Q: The target is proline, glutamate and leucine rich protein 1 from Molossus molossus.

Target sequence: MFQQHCVSWLRSIQQVLQSQDPPPTMDLAVAVLRDLLRYAAQLPTLFRDISMNHLPGLLTSLLGLRPECELSALEGMKACMTYFPRACGSLKSHKQTPVGLSPAFGARVSGKV

Starting minibinder: LNFLIELLERISRRFSPDPVIEFFIFILDFLAKSKEDNEDTREVIDTIRKYIPNLVDQGKSKEFKKKLKAIAKKGGKDYYEELIEFIEKKE

Folding the sequences together gives this model.
């Protein structure tokens, strides 16, 4: 119940990040994202769910932001790393390949075993 | 395993040098808080090193070096000096 509420907000934020809205909207979305991640990181069940199921998609969406939104993108990625450091830094225990993470270039193939 | 590395590589290709420098400094400072080296630290350092020639070409290497020296004073890590020496080699 509580977990569904947070996930619904993450989906909404992700939809905004994937939109063509102007940079101020992206700044606001990232600010909300930061607060949501800070809150969720304190709740073990939600922390695990976001780490495994939502964070890769969020990071992919942030990486896809237009150049004029690059500062917002970086602030969002900083927030992800601040509150979910191990999920961002190590995915070796996460063997389900998230679709958004599979496009790693061949230069990194040697490390994916 | 390599998600952070992919992130750094994509950031370095997509964004202006100044935001990239700020993010590199953020990541290096973040890794410094983790006293124990992990597999991500070495790969992060190597990824940043690959970008350094681009910073030199864009005239931004001195700014990155200045910021590296600043964070190195707060907590000496071997990779700060490694990166500084590499920048000076490529300049």
């Amino acid at each position: 119940m509580f977990q569904q509420h947070c996930v619904s907000w993450l989906r909404s934020i992700q939809q905004v990040l994937q939109s063509q809205d102007p940079p101020p909207t992206m700044d606001l979305a990232v600010a909300v994202l930061r607060d949501l991640l800070r809150y969720a990181a304190q709740l073990p069940t939600l922390f695990r769910d976001i780490s495994m199921n939502h964070l890769p998609g969020l990071l992919t969406s942030l990486l896809g932001l237009r150049p004029e939104c690059e500062l917002s993108a970086l602030e969002g990625m900083k927030a992800c790393m601040t509150y979910f450091p191990r999920a961002c830094g190590s995915l070796k225990s996460h063997k389900q390949t998230p679709v958004g993470l599979s496009p790693a270039f061949g230069a990194r193939v040697s490390g994916k075993v | 395993l390599n998600f952070l590395i992919e992130l750094l590589e994509r950031i370095s290709r997509r964004f202006s040098p100044d935001p990239v420098i700020e993010f590199f400094i953020f990541i290096l400072d973040f890794l410094a808080k983790s006293k124990e080296d992990n597999e991500d630290t070495r790969e992060v350092i190597d990824t940043i090193r690959k970008y350094i020639p681009n910073l030199v070409d864009q005239g931004k290497s001195k700014e990155f070096k200045k910021k590296l020296k600043a964070i190195a004073k707060k907590g000496g890590k071997d990779y700060y000096e490694e990166l500084i020496e590499f920048i000076e080699k490529k300049e």

A: All structures and outcomes here are computed predictions, not measurements.

Q: Is the binder substitution R10Y a downgrade from the starting design?

A: Yes, a predicted downgrade. An aromatic ring replaces a positive charge in helix 1, but neither design can be placed reliably on the target, so contacts cannot explain the loss. The start remains the baseline, the best design so far, on which each trial builds.

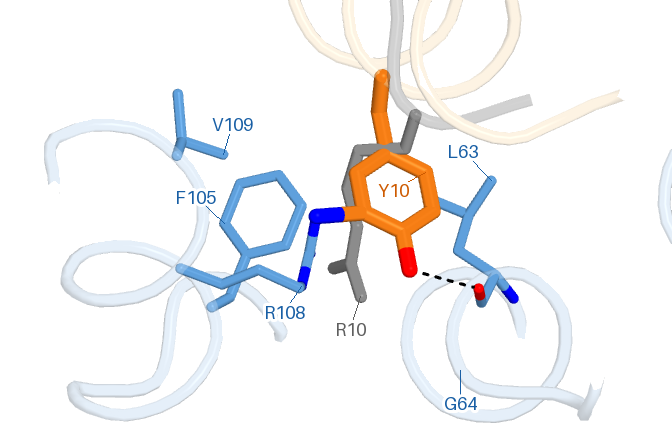
R10Y with target L63, F105 and R108, showing the old side chain in gray, the new one in orange and target residues in blue. The close-ups each come from a single predicted structure, whose polar contacts are dashed; the text goes by what most predictions agree on, which may be fewer bonds.

Q: With L7V and E9Q, does the binder hold the target more tightly or more loosely?

A: Neither; it is predicted to bind about as well. Shortening a hydrophobic side chain and removing a negative charge in helix 1 leaves the binding mode just as uncertain. Neither substitution is kept.

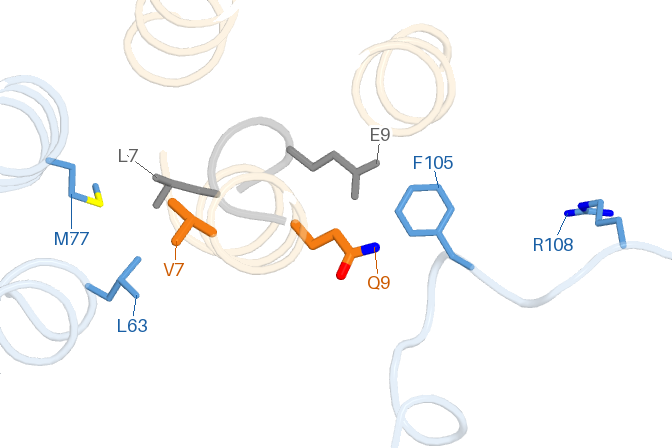
L7V and E9Q with target L63, M77, F105 and R108.

Q: Do I11V and R14K reduce binding?

A: No, they increase predicted binding and become part of the baseline. A credible pose now emerges, with helix 1 resting V11 against target M77, while binder K14 grazes target L63, G64 and L65. The smaller side chains may let the helix settle against this surface, though the trial cannot separate their effects.

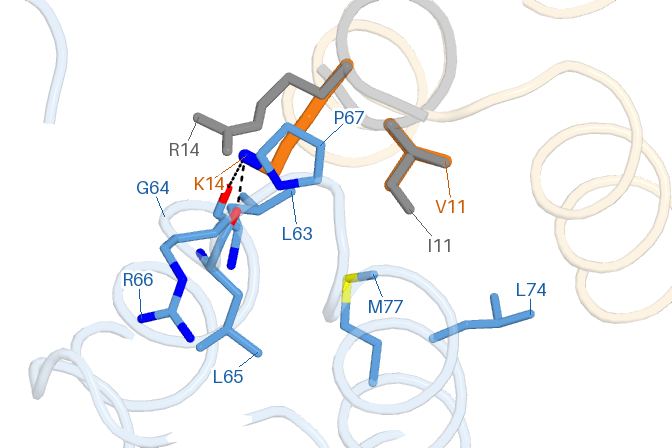
I11V and R14K with target L63, G64, L65 and M77.

Q: Are F3A and E43N predicted to strengthen or weaken binding?

A: To weaken it, so both are dropped. In the baseline, F3 in helix 1 lies against target P56 and L59, whereas E43 in helix 3 only brushes target L91. The variant has no dependable pose. Losing the ring's hydrophobic contact is the likelier cause, but the two changes come together.

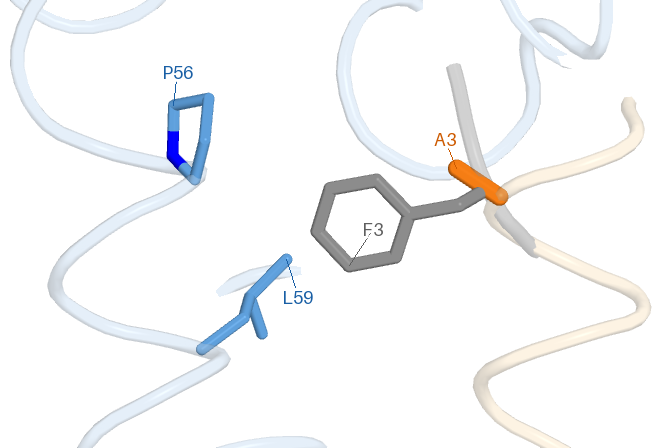
F3A laid onto the earlier design's pose, with target P56 and L59.

Q: Should L7M with R10T be considered a downgrade?

A: No, a large predicted upgrade, and both carry forward. Binder L7 touches target L63, while M7 also reaches target M77 and M81. T10 keeps the contact arginine makes with target L63. As the pose shifts, binder F23 meets target M77, and binder E22 forms a salt bridge with target K78, though near the like-charged target E75. Flexible methionine plausibly fits this hydrophobic patch better, but threonine may share the credit.

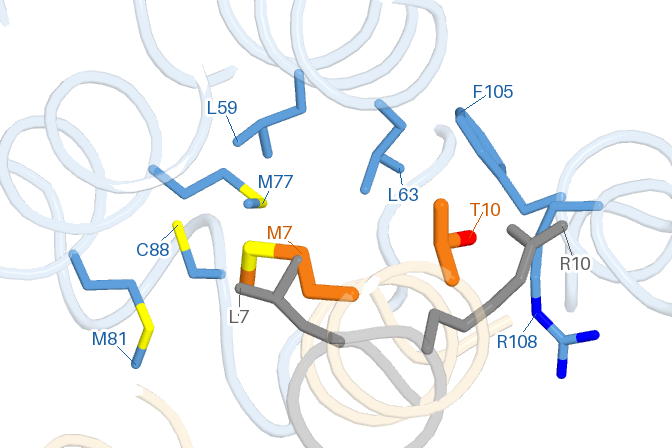
L7M and R10T with target L63, M77 and M81.

Q: Does the variant with V11L and F15L bind more tightly or more loosely?

A: Far more loosely, by prediction, and the baseline stands. Binder V11 contacts target M77, and F15, in the loop after helix 1, covers target E70, A73 and M77. With both leucines, no reliable placement remains. Both sites stay hydrophobic, which suggests that size and shape matter at one or both.

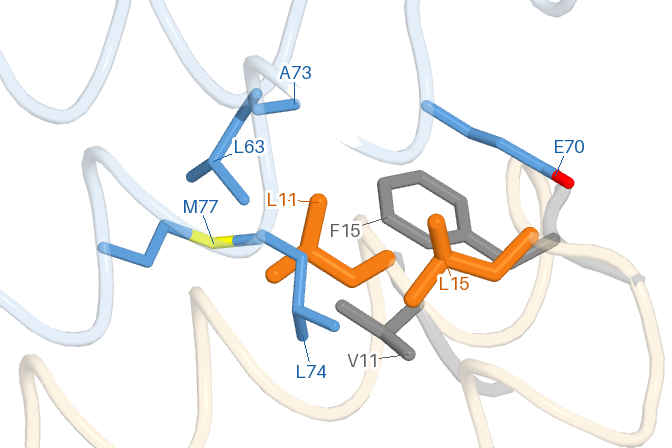
V11L and F15L laid onto the earlier design's pose, with target E70, A73 and M77.

Q: Does F26L reduce binding?

A: Yes, it sharply reduces predicted binding and is discarded. Leucine at this helix 2 position still touches target K78 and M81, but the binder moves. Its F3 leaves target P56, its M7 leaves target M81, and its E22 loses the salt bridge to target K78. The broad ring may hold the binder in an orientation that supports those other contacts.

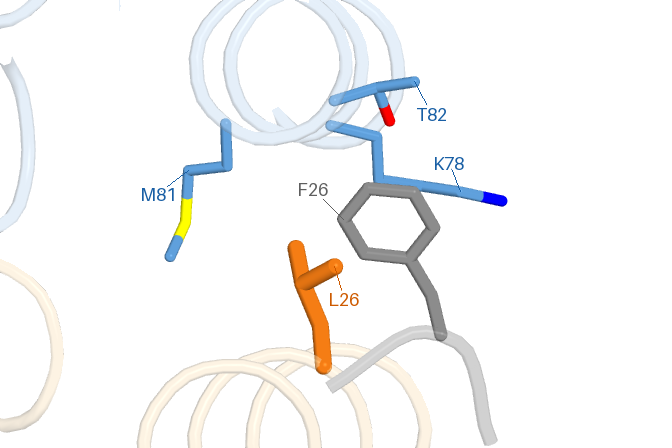
F26L with target K78, M81 and T82.

Q: Is E6P expected to strengthen or weaken binding?

A: Neither; predicted binding stays about the same, and E6 remains. Glutamate in helix 1 leans on target L63, whereas proline makes no lasting contact. In the shifted pose, binder F3 gains a backbone hydrogen bond with target C88, while binder K14 loses its bonds to the backbone of target L63 and L65. Gains and losses may cancel.

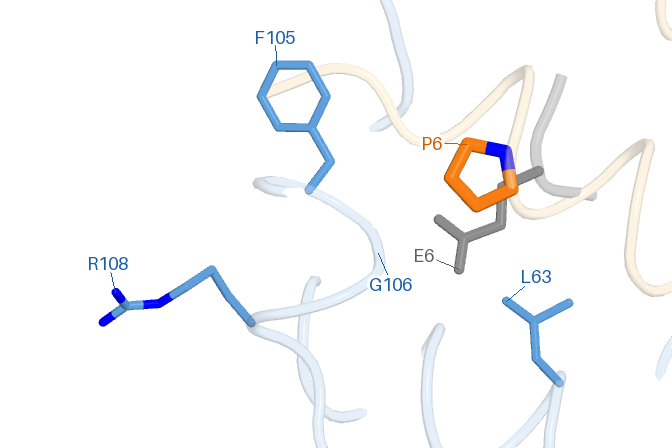
E6P with target L63, F105 and R108.

Q: Is F3M a downgrade from the baseline?

A: No, essentially a lateral move in the predictions, and it is not adopted. Binder F3 contacts target P56, L59 and S93; methionine, with some repositioning, contacts target L59 and C88. A sizeable hydrophobic side chain seems sufficient here, even without a ring.

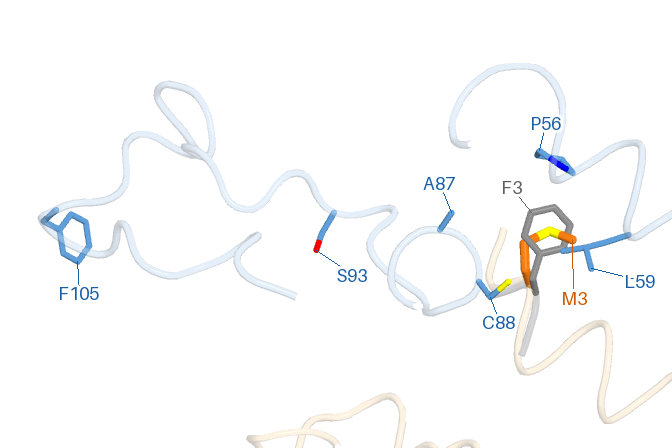
F3M with target P56, L59, C88 and S93.

Q: Does N2V make binding tighter or looser?

A: Much looser, as modelled, so N2 stays. This residue in the binder's opening loop only skims target G89 and S93, while valine sits against target K95. Binder M7 trades target M77 for L59, and binder K14 loses its bond to the target L65 backbone. Asparagine may help shape the start of helix 1, which would explain how a lightly touching residue matters so much.

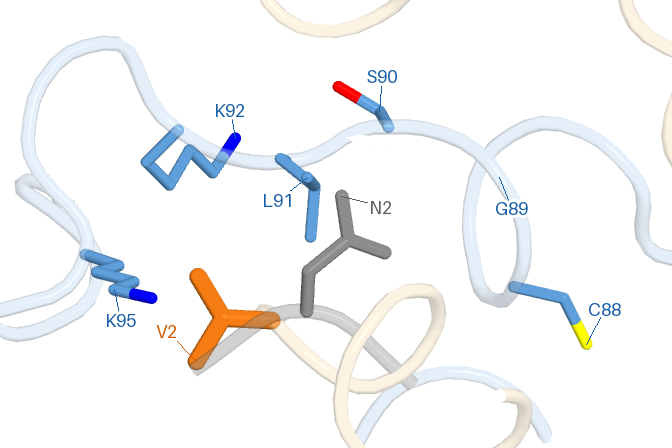
N2V with target G89, S90 and K95.

Q: Do N2H and E6N reduce binding?

A: Yes, predicted binding falls steeply, and neither is kept. Binder H2 adds packing and a hydrogen bond with target S93, while N6 retains only a faint version of glutamate's contact with target L63. These contacts do not explain so large a loss. Since position 6 tolerates proline and position 2 does not tolerate valine, losing N2 is a reasonable suspect.

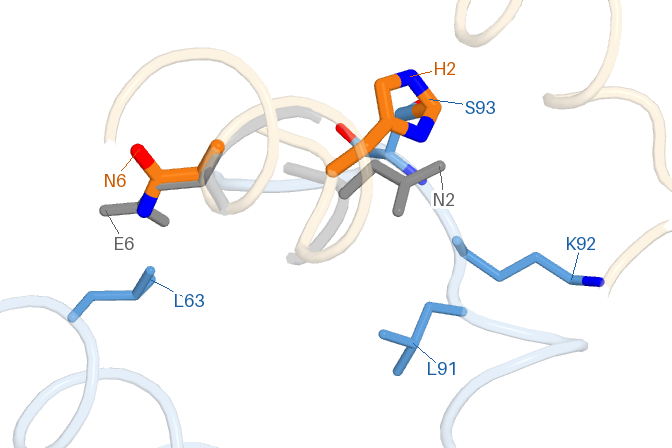
N2H and E6N with target L63 and S93, the old binder laid onto the new pose.

Q: Are F15Q and E22L predicted to strengthen or weaken binding?

A: To weaken it greatly, leaving the baseline unchanged. Polar glutamine replaces the ring covering target E70, A73 and M77. Leucine in helix 2 removes a charge close to target E75, but also cannot form the salt bridge with target K78. Either loss could matter, and the variant's pose is too uncertain to say more.

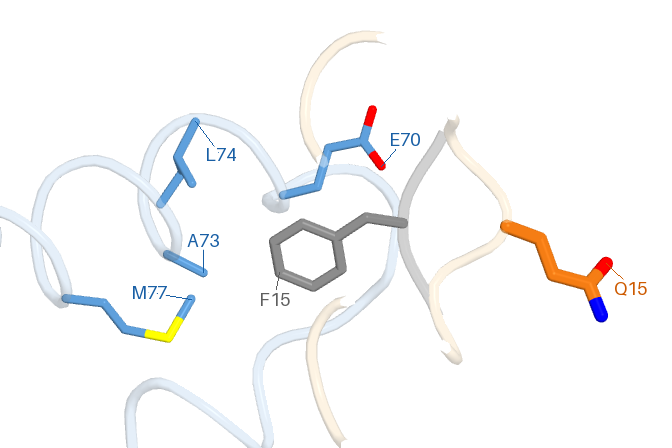
F15Q laid onto the earlier design's pose, with target E70, A73, L74 and M77.

Q: Should F15V count as a downgrade?

A: Yes, a large predicted downgrade, so F15 stays. Valine keeps contact with target E70 but not A73 or M77. The binder shifts, and its K14 loses the bond to the target L65 backbone. This single substitution suggests that position 15 needs reach as well as hydrophobic character.

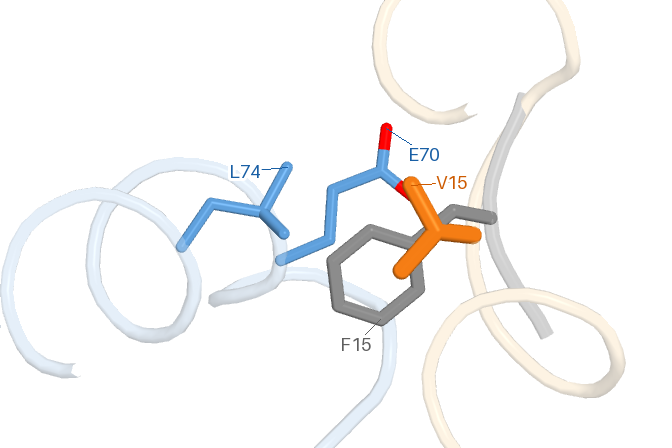
F15V with target E70 and L74, the old binder laid onto the new pose.

Q: Does the F30V variant bind more tightly or more loosely?

A: More tightly, by prediction, and it becomes the baseline. F30 in helix 2 presses against target M81 and P85, whereas valine hardly reaches M81. The binder resettles, bringing V11 to target L74, F15 to target P67 instead of M77, and F23 to target K78. Binder E22 leaves target L74 and the like-charged E75. Removing bulk here may let the rest of the interface seat better.

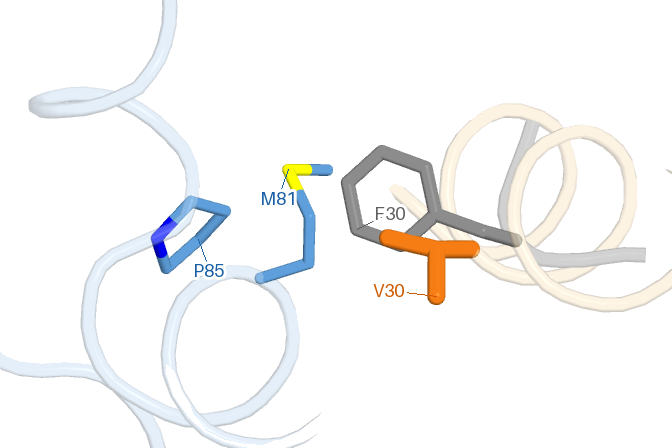
F30V with target M81 and P85.

Q: Does P19I reduce binding?

A: Yes, it reduces predicted binding and is dropped. Proline, early in helix 2, touches target L74, and isoleucine adds target E70 and L71. However, binder V11 and F15 both lose target L74, and binder F23 loses target K78. The larger side chain seems to gain its contacts at its neighbours' expense.

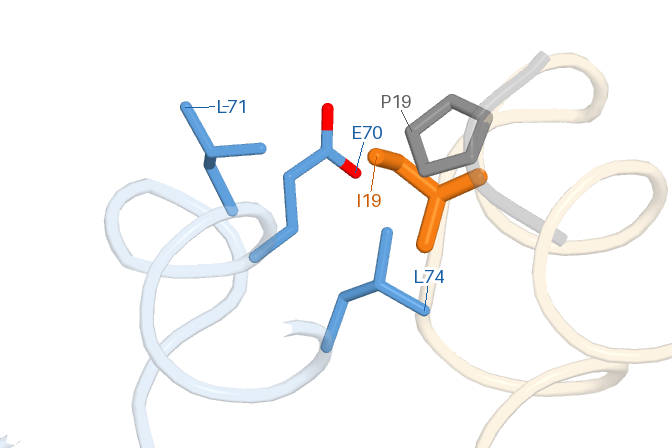
P19I with target E70, L71 and L74, the old binder laid onto the new pose.

Q: Are L1M and L4F expected to strengthen or weaken binding?

A: They are predicted to weaken it, so both leucines remain. Either residue at the binder's tip just grazes target G89. In helix 1, F4 keeps leucine's contact with target M81 and backbone hydrogen bond with target C88, and adds packing on target C88 and G89. Binder M7 loses target C88, perhaps crowded out by the ring.

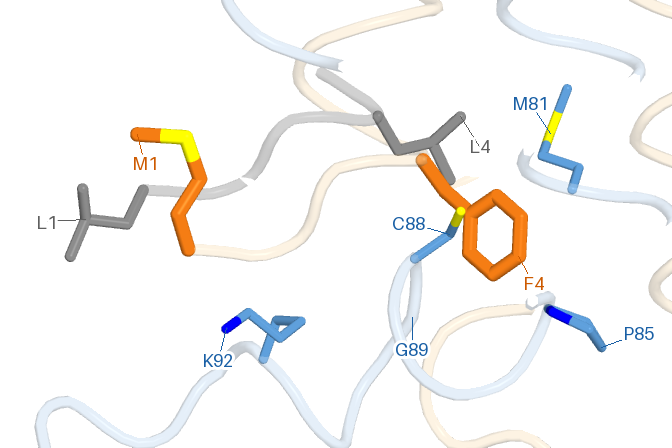
L1M and L4F with target M81, C88 and G89.

Q: Is F3Q with I27Q a downgrade?

A: Yes, a severe predicted downgrade, and neither carries forward. Binder F3 now nestles among target P56, L59, L63 and C88, and I27 in helix 2 rests on target M81. Both glutamines make only glancing contact, and in the altered pose binder L4 loses target M81 and its backbone bond to target C88. Polar amides probably suit these hydrophobic surfaces poorly, though their separate costs are unknown.

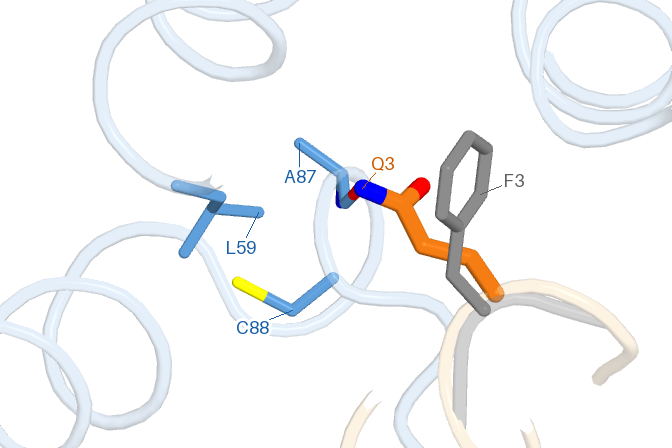
F3Q with target L59, A87 and C88, the old binder laid onto the new pose.

Q: Does L4F alone make binding tighter or looser?

A: Far looser in the predictions, so L4 stays. The ring again contacts target M81, C88 and G89, but now the pose moves and the backbone bond to C88 disappears. Binder M7 loses target C88, and binder V11 and F15 lose target L74. Phenylalanine appears too bulky in both trials; why the loss is milder alongside L1M is not clear from that residue's contacts.

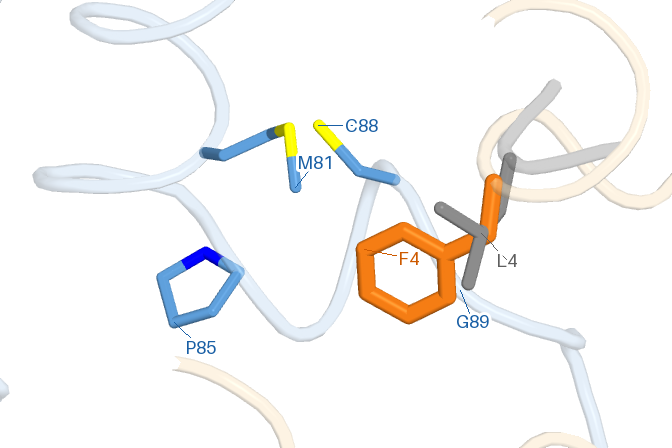
L4F with target M81, P85, C88 and G89.

Q: Do S16N and E36Y reduce binding?

A: No, predicted binding holds, and the baseline is unchanged. Both sit in binder loops. N16 preserves serine's hydrogen bonding to target E70 and adds packing there. Y36 exchanges a salt bridge with target R86 for packing on target P85 and G89 and hydrogen bonds to their backbone. The binder shifts and its first residues gain hydrogen bonds too, but the new contacts may only repay what is given up.

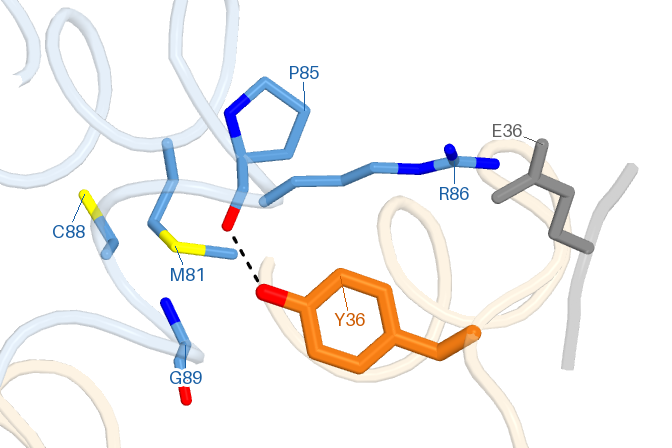
E36Y with target P85, R86 and G89, the old binder laid onto the new pose.

Q: Which design is best overall?

A: The one carrying L7M, R10T, I11V, R14K and F30V. It is predicted to bind far better than the start, with a confidently modelled interface.

Final sequence: LNFLIEMLETVSRKFSPDPVIEFFIFILDVLAKSKEDNEDTREVIDTIRKYIPNLVDQGKSKEFKKKLKAIAKKGGKDYYEELIEFIEKKE

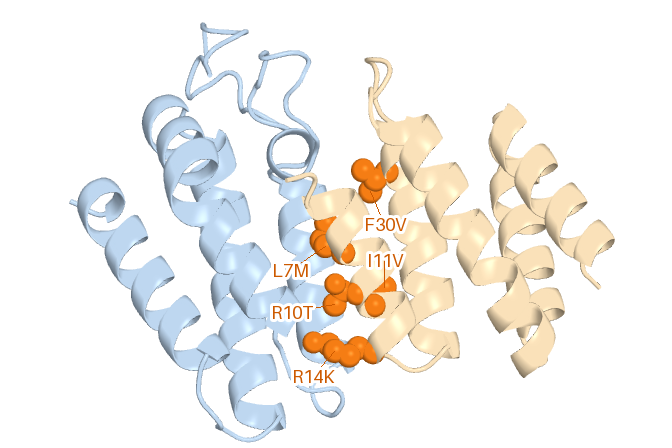
The whole final complex, with the target pale blue, the binder pale orange and side chains that differ from the start as orange spheres.

Q: What does this target want from a binder?

A: The predictions favor a closely fitted hydrophobic face over target L59, L63, L74, M77, M81 and C88. On binder helix 1, that means phenylalanine or methionine at 3, leucine at 4, and the jointly introduced pairs M7 with T10 and V11 with K14. Beyond that helix, they favor phenylalanine at 15 and 26, proline at 19 and the smaller valine at 30, with F23 and I27 completing the face.

Polar contacts line the modelled rim: binder K14 bonds to the backbone of target L63 and L65, S16 to target E70, E36 to target R86 and D40 to target S90, though none is shown to be essential. The backbone of binder F3 and L4 pairs with target C88, and the preceding residue is best left as asparagine.

The predictions disfavor shrinking the rings at binder 15 and 26, enlarging 4 or 19, and making 3 and 27 polar together. Extra contacts at one position often come with losses elsewhere, so they favor side chains that let the whole face sit against the target.